# Interface changes in a nanobody designed against a Planctomycetota protein

The target was a phospholipase/carboxylesterase/thioesterase domain-containing protein from a Planctomycetota bacterium, possibly one domain of it: MEDQPKRGSVPFEVDCPYTLVLPKGYDAGRAWPMVIALHGMGHTHDIMRRYVAPLLDRPWMWVFPRGVYPFEMRQPDKIRIGYAWYLYTGDQDALRESMRLSTQHLLDVQDVIRKDFAISDSAVIGFSQGGYLAGYVAPHNPERFKAAGCIGGRLKHEFMDDIPEGAAEKVALAQFHGGKDENVAPQLAREGLEKCAEAGFTDTKYFSDPEAGHEVSEKMVTDLGHWLERVLQ

The starting binder was a 116-residue nanobody (VHH): QVQLVESGGGLVRTGGSLRLSCAASGSISMFSIYKWYRQAPGLQREWIATINFNGGTDYASSVEGRFTGSRENEETVYLYLNNLEPEDTAVYYCEVVFADVDLHYWGQGTQVTVSS

Backbone model:
Amino acid sequence: MEDQPKRGSVPFEVDCPYTLVLPKGYDAGRAWPMVIALHGMGHTHDIMRRYVAPLLDRPWMWVFPRGVYPFEMRQPDKIRIGYAWYLYTGDQDALRESMRLSTQHLLDVQDVIRKDFAISDSAVIGFSQGGYLAGYVAPHNPERFKAAGCIGGRLKHEFMDDIPEGAAEKVALAQFHGGKDENVAPQLAREGLEKCAEAGFTDTKYFSDPEAGHEVSEKMVTDLGHWLERVLQ
Amino acid sequence: QVQLVESGGGLVRTGGSLRLSCAASGSISMFSIYKWYRQAPGLQREWIATINFNGGTDYASSVEGRFTGSRENEETVYLYLNNLEPEDTAVYYCEVVFADVDLHYWGQGTQVTVSS
């Protein structure tokens, strides 16, 4: 087939900030666990830091990267910039590729931090869109992450058919979900985790807040803290 | 849990115009993206328009310049069909995609019939 247009591409650099919060009693002489926490679509890294503020005094480094795709969010009297990890428009192959690209970005963030800070084990967690991404990142990189926490998203087992051999036995998965979530029905979240367990993940846990909607509730943060204490020993 | 209802179809003569509506009920993401498709008898469903959550639009070449999409809010979008021709006869479907979560929903379709 003859294709008359010629196509090409070049990379473009953008500033992708992150916030690093050191553990209480930080000592450069030891390695510390790291938690990467991913915000939802239209949010910034500051919102995610506020969500998990009760856990910042734990003996973990926290990393709050900002999503790589800026977009305008229109409000009645102003326009503000929100951020996303990927821009999903209904194409599952494009979604999967976008998750792969954002995963590489998060690995680069981890590498930059490793230049100055010793890291023992890492977990990745996220809310909504960030939860979807967290569930992709850790299973595809079991040597870099031992756990993924999905808050108000869904663990997509259908995107895990190409994970490294043995990853399902090495990576712990947790779902944190509101029983009244109308954006992502609790049944979909439960099914996602169950499908991961059926596919070979040996450490799976579901945490419900029956009274919460599509949000990061106080109960979810409490449960997340207990779960992280277990998986980051 | 989200339901979409298309409306505004009907019988129209060649050269005429129609306005289709897609109304969503239920919990609608502020990042909803609406897509219009059509399926003529004996043919596969074809994408014809996208209306992004910020109101931006994109069109298939077969309808560009004749069809215009617009967005009223998170729950309602329109497709204006102008200069209709008999080959535009089809069932027109609406899909909503939530860009912030991996969910999408379809409507049942509305019939457009263009007579000579």
């Amino acid at each position: 087939m003859e294709d008359q247009p010629k196509r090409g591409s070049v990379p473009f650099e953008v500033d992708c900030p992150y916030t690093l919060v050191l553990p209480k009693g930080y000592d450069a002489g030891r390695a510390w666990p790291m938690v990467i926490a991913l915000h939802g679509m239209g949010h910034t890294h500051d919102i995610m830091r506020r969500y998990v503020a009760p856990l910042l005094d734990r003996p973990w480094m926290w990393v709050f990267p900002r999503g790589v795709y800026p977009f305008e969010m229109r409000q009645p009297d102003k326009i503000r910039i929100g951020y996303a990890w990927y821009l999903y428009t209904g194409d599952q192959d494009a979604l999967r590729e976008s998750m792969r690209l954002s995963t590489q970005h998060l690995l680069d963030v981890q590498d930059v931090i490793r230049k100055d800070f010793a890291i023992s084990d890492s977990a990745v967690i996220g809310f909504s869109q960030g939860g979807y991404l967290a569930g992709y990142v850790a299973p595809h990189n079991p040597e870099r992450f031992k756990a993924a926490g999905c808050i108000g998203g869904r663990l997509k087992h259908e995107f895990m058919d190409d994970i490294p051999e043995g990853a399902a036995e090495k990576v712990a998965l947790a779902q944190f979900h509101g029983g009244k979530d109308e954006n992502v029905a609790p049944q979909l979240a439960r099914e996602g985790l169950e499908k991961c367990a059926e596919a070979g993940f040996t450490d799976t846990k579901y945490f419900s807040d029956p009274e919460a909607g599509h949000e990061v509730s106080e109960k979810m943060v409490t449960d997340l803290g207990h779960w992280l204490e277990r998986v980051l020993q | 849990q989200v339901q979409l209802v298309e409306s505004g179809g009907g019988l129209v003569r060649t050269g005429g115009s129609l306005r289709l509506s897609c109304a969503a009920s239920g919990s609608i993401s502020m990042f909803s993206i609406y897509k219009w498709y059509r399926q003529a008898p004996g043919l596969q469903r074809e994408w014809i328009a996208t209306i992004n959550f910020n109101g931006g639009t994109d069109y298939a070449s077969s309808v560009e310049g004749r069809f215009t999409g617009s967005r009223e809010n998170e729950e309602t979008v329109y497709l204006y069909l102008n200069n209709l021709e008999p080959e535009d006869t089809a069932v027109y479907y609406c899909e909503v995609v939530f860009a912030d979560v991996d969910l999408h929903y379809w409507g049942q379709g509305t019939q457009v019939t263009v007579s000579s």

Residues were numbered sequentially along each chain, not by an antibody scheme. The target site comprised a hydrophobic patch (M41, F71, M73), a loop spanning Y86 to G90, the helix residues Q92, L95, Y132 and L188, the basic pair R154 and K156, and loop residues E182 to V184.

All structures and outcomes were computed, and none was measured experimentally. Each variant was built from, and compared with, the best design so far, termed the parent.

## 1. V101→T, D102→S

In the binder's CDR3, V101 rested against target V184. Binder D102 formed salt bridges with target R154 and K156, hydrogen-bonded to Y88 and Q92, and touched L95 and Y132. Predicted binding was much weaker. No reliable pose emerged, plausibly because neutral serine could not replace the charge pairing, although the two changes were not separated.

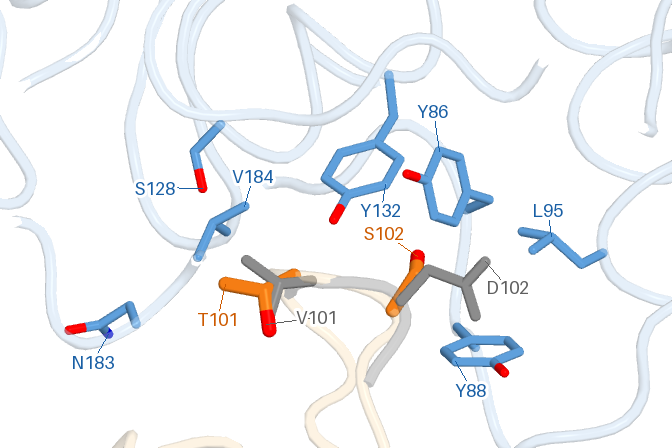
Binder V101→T and D102→S near target Y88, Y132 and V184, with old side chains gray, new ones orange and target residues blue. Throughout, dashed lines are the polar contacts of just the one model drawn; the text counts only contacts that most of the models share.

## 2. N54→D, V97→T, D102→I

Binder N54 (CDR2) grazed target R74, V97 (CDR3) lay against target Y88, T89 and G90, and D102 held the basic pair. The variant greatly underperformed in silico and could not be placed with confidence. Isoleucine removed the charge while threonine made a packing residue more polar, and either could have contributed.

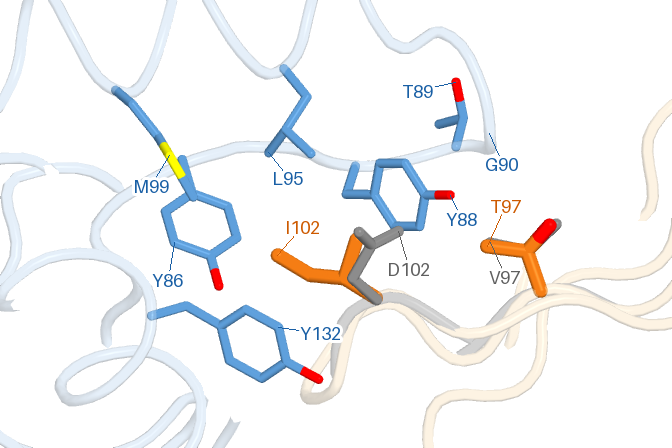
Binder V97→T and D102→I with target Y88, T89, G90 and Y132.

## 3. F98→Q, V101→T, D102→S

Binder F98 (CDR3) lightly touched target Y88, while V101 met target V184 and D102 the basic pair. The changes were predicted to impair binding severely. The pose was uncertain, and glutamine at position 98 evidently did not rescue the two changes of variant 1.

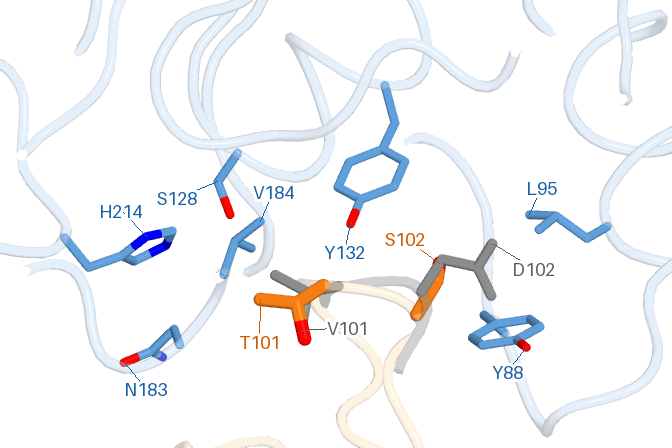
Binder V101→T and D102→S beside target Y88, Y132, V184 and H214.

## 4. M30→R, D102→S

Binder M30 (CDR1) contacted target M73, and D102 bridged to target R154 and K156. This variant was predicted to bind more weakly. Lost salt bridges again offered a likely cause, but without a dependable pose, contacts could not explain why the decline was smaller than in variant 1.

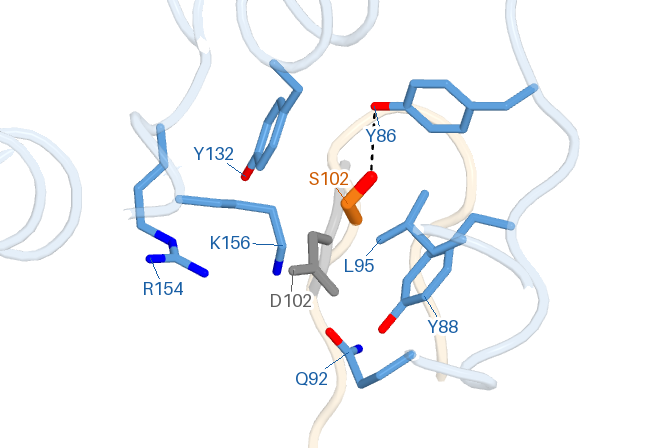
Binder D102→S with target Y88, Q92, R154 and K156.

## 5. N54→Y, V97→F, F98→M

Binder V97 sat against target Y88 to G90, whereas N54 and F98 only brushed target R74 and Y88, respectively. Predicted binding was far weaker, even with D102 retained. No trustworthy pose was obtained. Phenylalanine may have been too bulky beside the target loop, though the other changes could not be excluded.

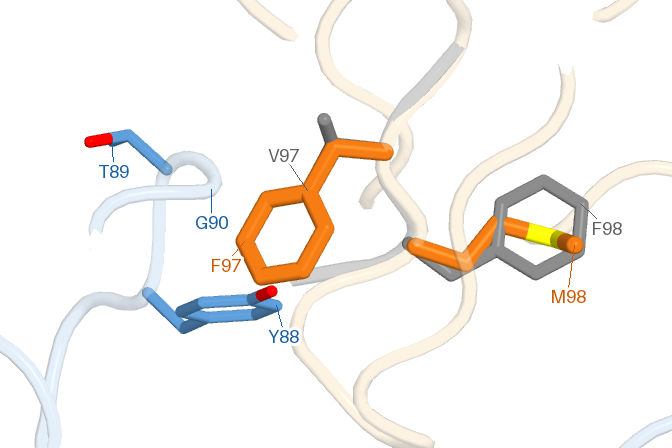
Binder V97→F and F98→M, overlaid on the parent's pose, with target Y88, T89 and G90.

## 6. S27→A, N54→G, D102→L

Binder S27 (CDR1) touched target E182, N54 skimmed target R74, and D102 engaged the basic pair. The variant underperformed in silico, and its contacts remained undefined. Leucine roughly resembles aspartate in shape, which suggested that shape without charge was insufficient at position 102.

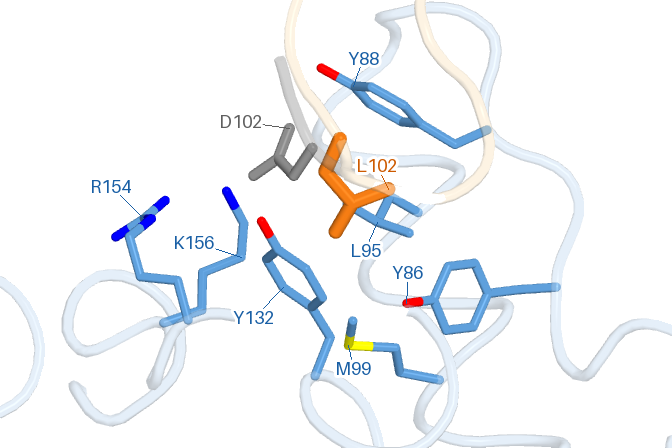
Binder D102→L among target L95, Y132, R154 and K156.

## 7. F31→I, V101→R

Binder F31 (CDR1) covered target M41, F71 and M73, and V101 adjoined target V184. The pair of changes was predicted to impair binding greatly, leaving no credible pose. Isoleucine may have covered the hydrophobic patch less fully, or the long, charged arginine may have fitted poorly in valine's place.

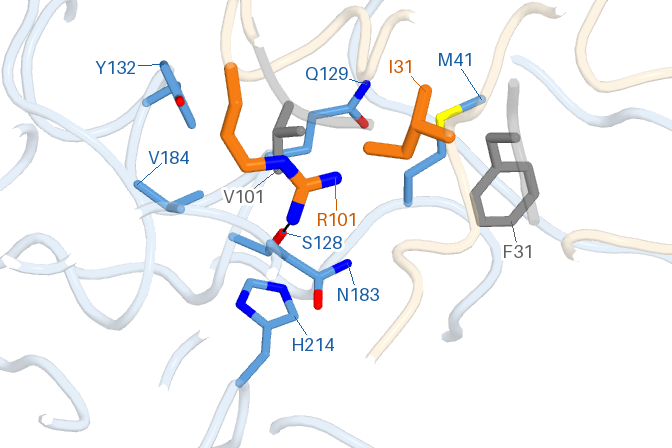
Binder F31→I and V101→R with target M41, Y132, V184 and H214.

## 8. F53→D, D102→S

Binder F53 (CDR2) lay on target M41 and F71, while D102 paired with target R154 and K156. Much weaker binding was predicted. The binder had no well-defined placement, probably because a charge had been introduced at the hydrophobic patch just as the salt bridges were removed.

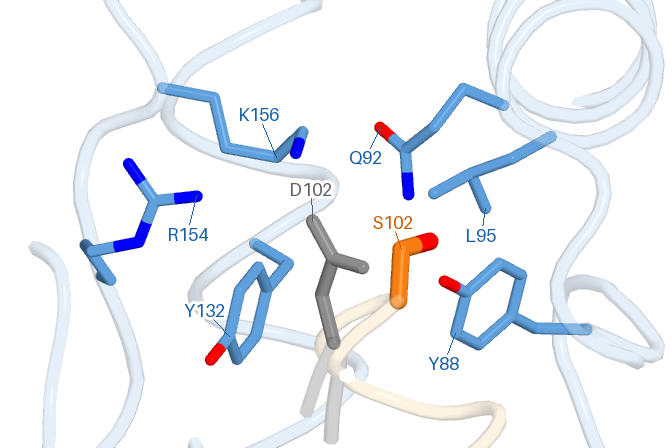
Binder D102→S, superimposed on the parent's pose, with target Q92, R154 and K156.

## 9. I33→L, F53→E, D100→G

Binder I33 (CDR1) contacted target T89, F53 met target M41 and F71, and D100 (CDR3) also touched M41. The variant underperformed by a wide margin in silico, so the starting design remained the parent. New contacts could not be assigned. Glutamate likely suited the nonpolar patch poorly, and glycine may have loosened CDR3.

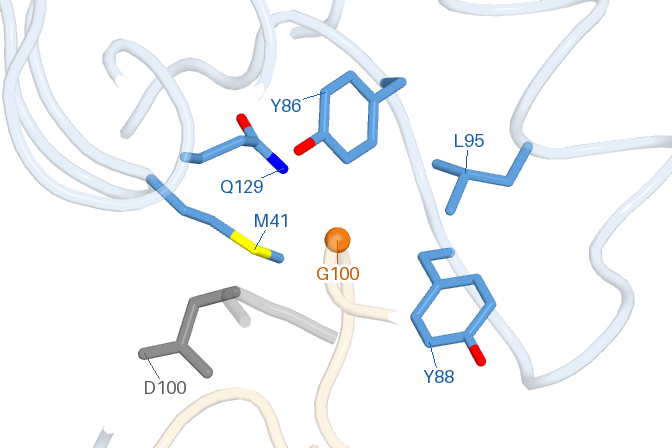
Binder D100→G, placed in the parent's pose, with target M41, Y86 and Y88.

## 10. F98→I, V101→T

Binder F98 made marginal contact with target Y88, and V101 leaned on target V184. Predicted binding was stronger, and this variant became the parent.

I98 still only grazed Y88. T101 kept the V184 contact, added packing against target Y132, and formed a backbone-mediated hydrogen bond with target Y86. Binder D102 exchanged its hydrogen bonds to target Y88 and Q92 for ones involving backbone, stopped packing against Y88, and gained a hydrogen bond to Y132. Threonine, valine-sized but polar, may have settled CDR3 among these tyrosines, although neither change was tested alone. Its acceptance here pointed to D102→S as the main liability in variant 1.

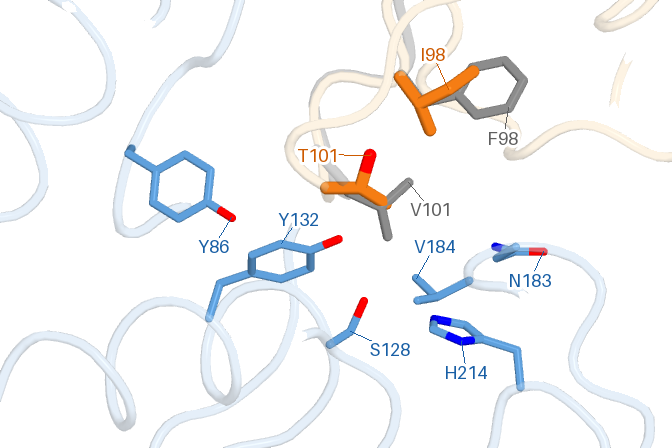
Binder F98→I and V101→T with target Y86, Y132 and V184.

## 11. D100→R, D102→L

Binder D100 touched target M41. D102 bonded to target Y88, Q92, Y132 and the basic pair, while lying near the like-charged target E158. The variant was predicted to bind far more weakly than its parent, with no reliable pose. Any relief of repulsion from E158 was apparently outweighed by lost polar bonds, the bulk of arginine, or both.

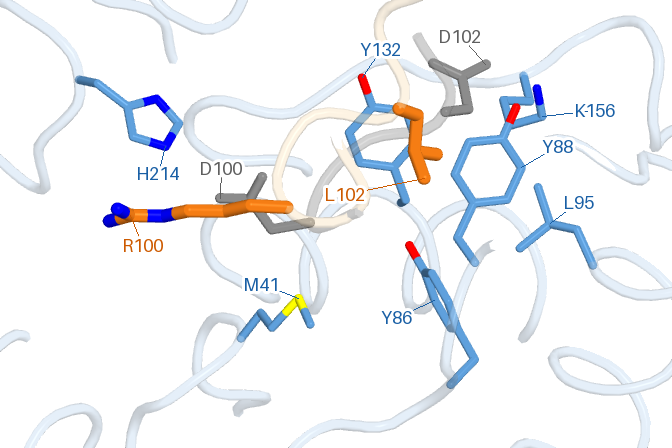
Binder D100→R and D102→L near target M41, Y88, Y132 and K156.

## 12. I98→G, L103→G, H104→Q

In the binder's CDR3, L103 packed against target L188, while I98 and H104 brushed target Y88. These changes were predicted to impair binding sharply. The pose was unresolved, but two glycines presumably removed hydrophobic surface and made the loop more flexible.

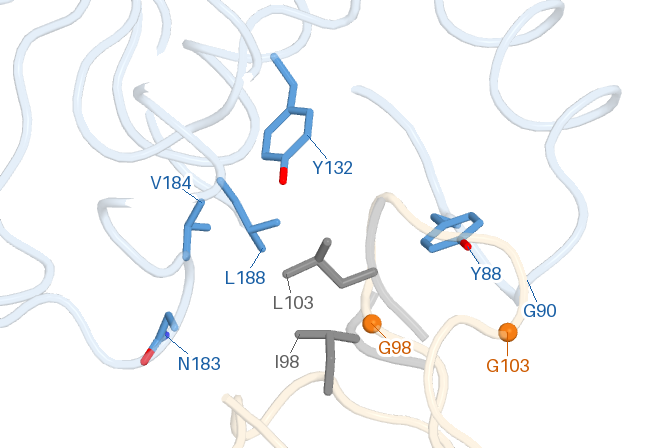
Binder I98→G and L103→G, overlaid on the parent's pose, with target Y88, V184 and L188.

## 13. S29→G, F31→L, T101→H

Binder S29 (CDR1) scarcely reached target N183, F31 covered the hydrophobic patch, and T101 engaged target Y86, Y132 and V184. Predicted binding was much weaker, and no placement was convincing. As in variant 7, loss of the aromatic ring at 31 coincided with a larger residue at 101, so either could have been responsible.

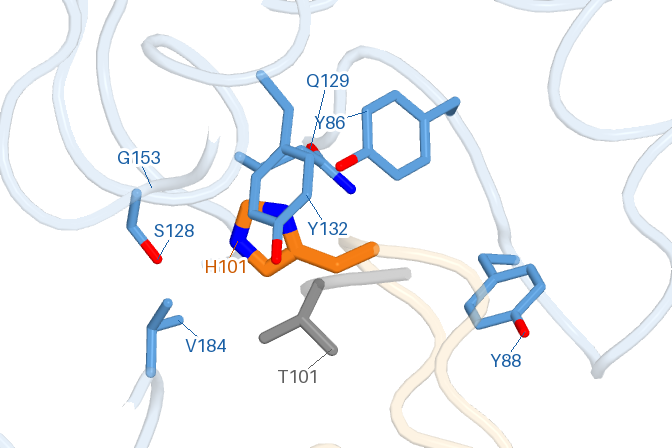
Binder T101→H, superimposed on the parent's pose, with target Y86, Y132 and V184.

## 14. M30→L, F31→N, D100→E

All three binder residues touched the target's hydrophobic patch: M30 at M73, D100 at M41, and F31 at both of these and F71. The variant underperformed heavily in silico. Its contacts were indeterminate, though replacing phenylalanine with small, polar asparagine seemed the likeliest cause.

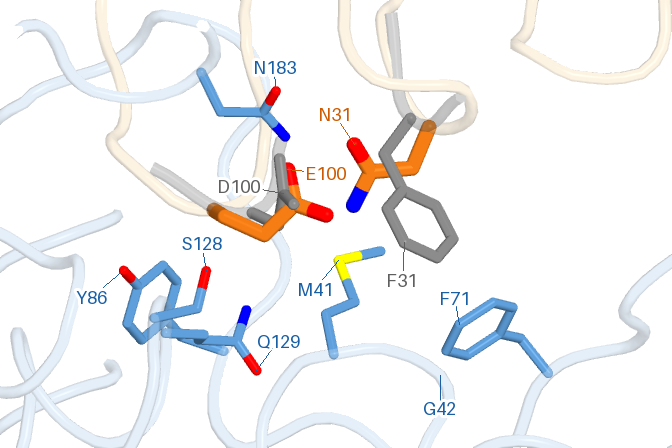
Binder F31→N and D100→E with target M41, G42, F71 and Y86.

## 15. N52→G, D100→S, H104→N

Binder N52 (CDR2) had no consistent target contact, D100 rested on target M41, and H104 grazed target Y88. The variant was predicted to bind more tightly, and all three changes were kept.

G52 still lacked a steady contact, and N104 remained marginal. S100 retained M41 and gained a backbone-mediated hydrogen bond with target Y86. Elsewhere, binder N54 bonded to the backbone of target E72, and binder A99 formed a main-chain-to-main-chain hydrogen bond with target Y88. Binder T101 lost its V184 packing, and D102 its backbone bond with Y88. A small, neutral serine may have seated CDR3 better, and glycine may have let CDR2 adjust, but their contributions were not isolated.

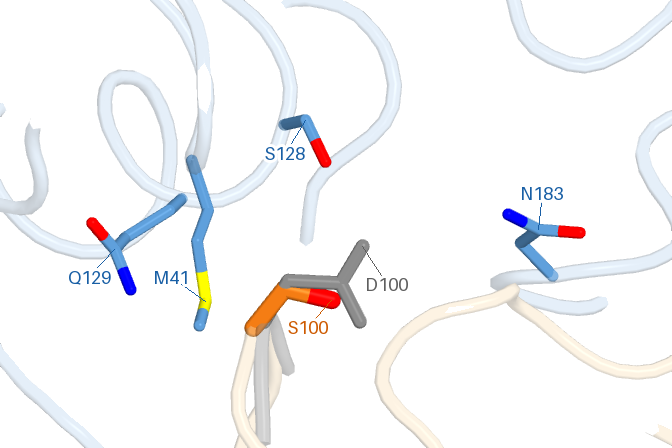
Binder D100→S with target M41, S128, Q129 and N183.

## Final design and target preferences

Variant 15 was the best overall, carrying N52→G, F98→I, D100→S, V101→T and H104→N. It was predicted to bind far more tightly than the starting design, with moderate confidence in the modelled interface.

Its sequence was: QVQLVESGGGLVRTGGSLRLSCAASGSISMFSIYKWYRQAPGLQREWIATIGFNGGTDYASSVEGRFTGSRENEETVYLYLNNLEPEDTAVYYCEVVIASTDLNYWGQGTQVTVSS

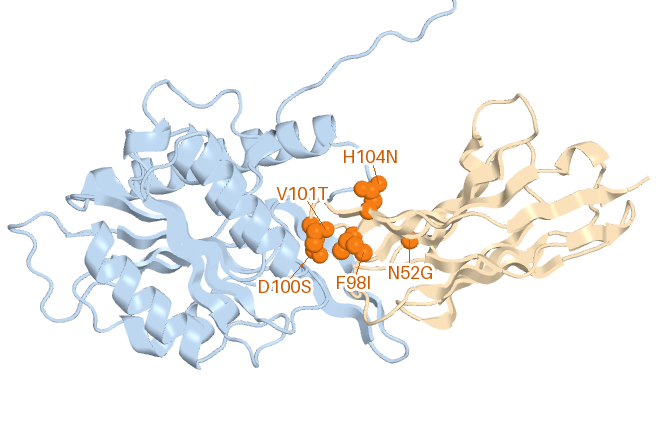
The final complex, with the target pale blue, the binder pale orange and side chains differing from the start as orange spheres.

Because changes always came in groups, preferences at single positions were inferred. The predictions favored aspartate at binder position 102, facing target R154 and K156; every variant with serine, isoleucine or leucine there underperformed. They also favored aromatic residues at binder positions 31 and 53 over the target's hydrophobic patch, compact valine at 97 against target Y88 to G90, and leucine at 103 against target L188. Small hydroxyl-bearing residues suited binder positions 100 and 101, near target Y86 and Y132.

The predictions argued against neutralizing binder position 102, removing the ring at 31, placing acids at 53, enlarging 97, 100 or 101, and introducing glycine into CDR3.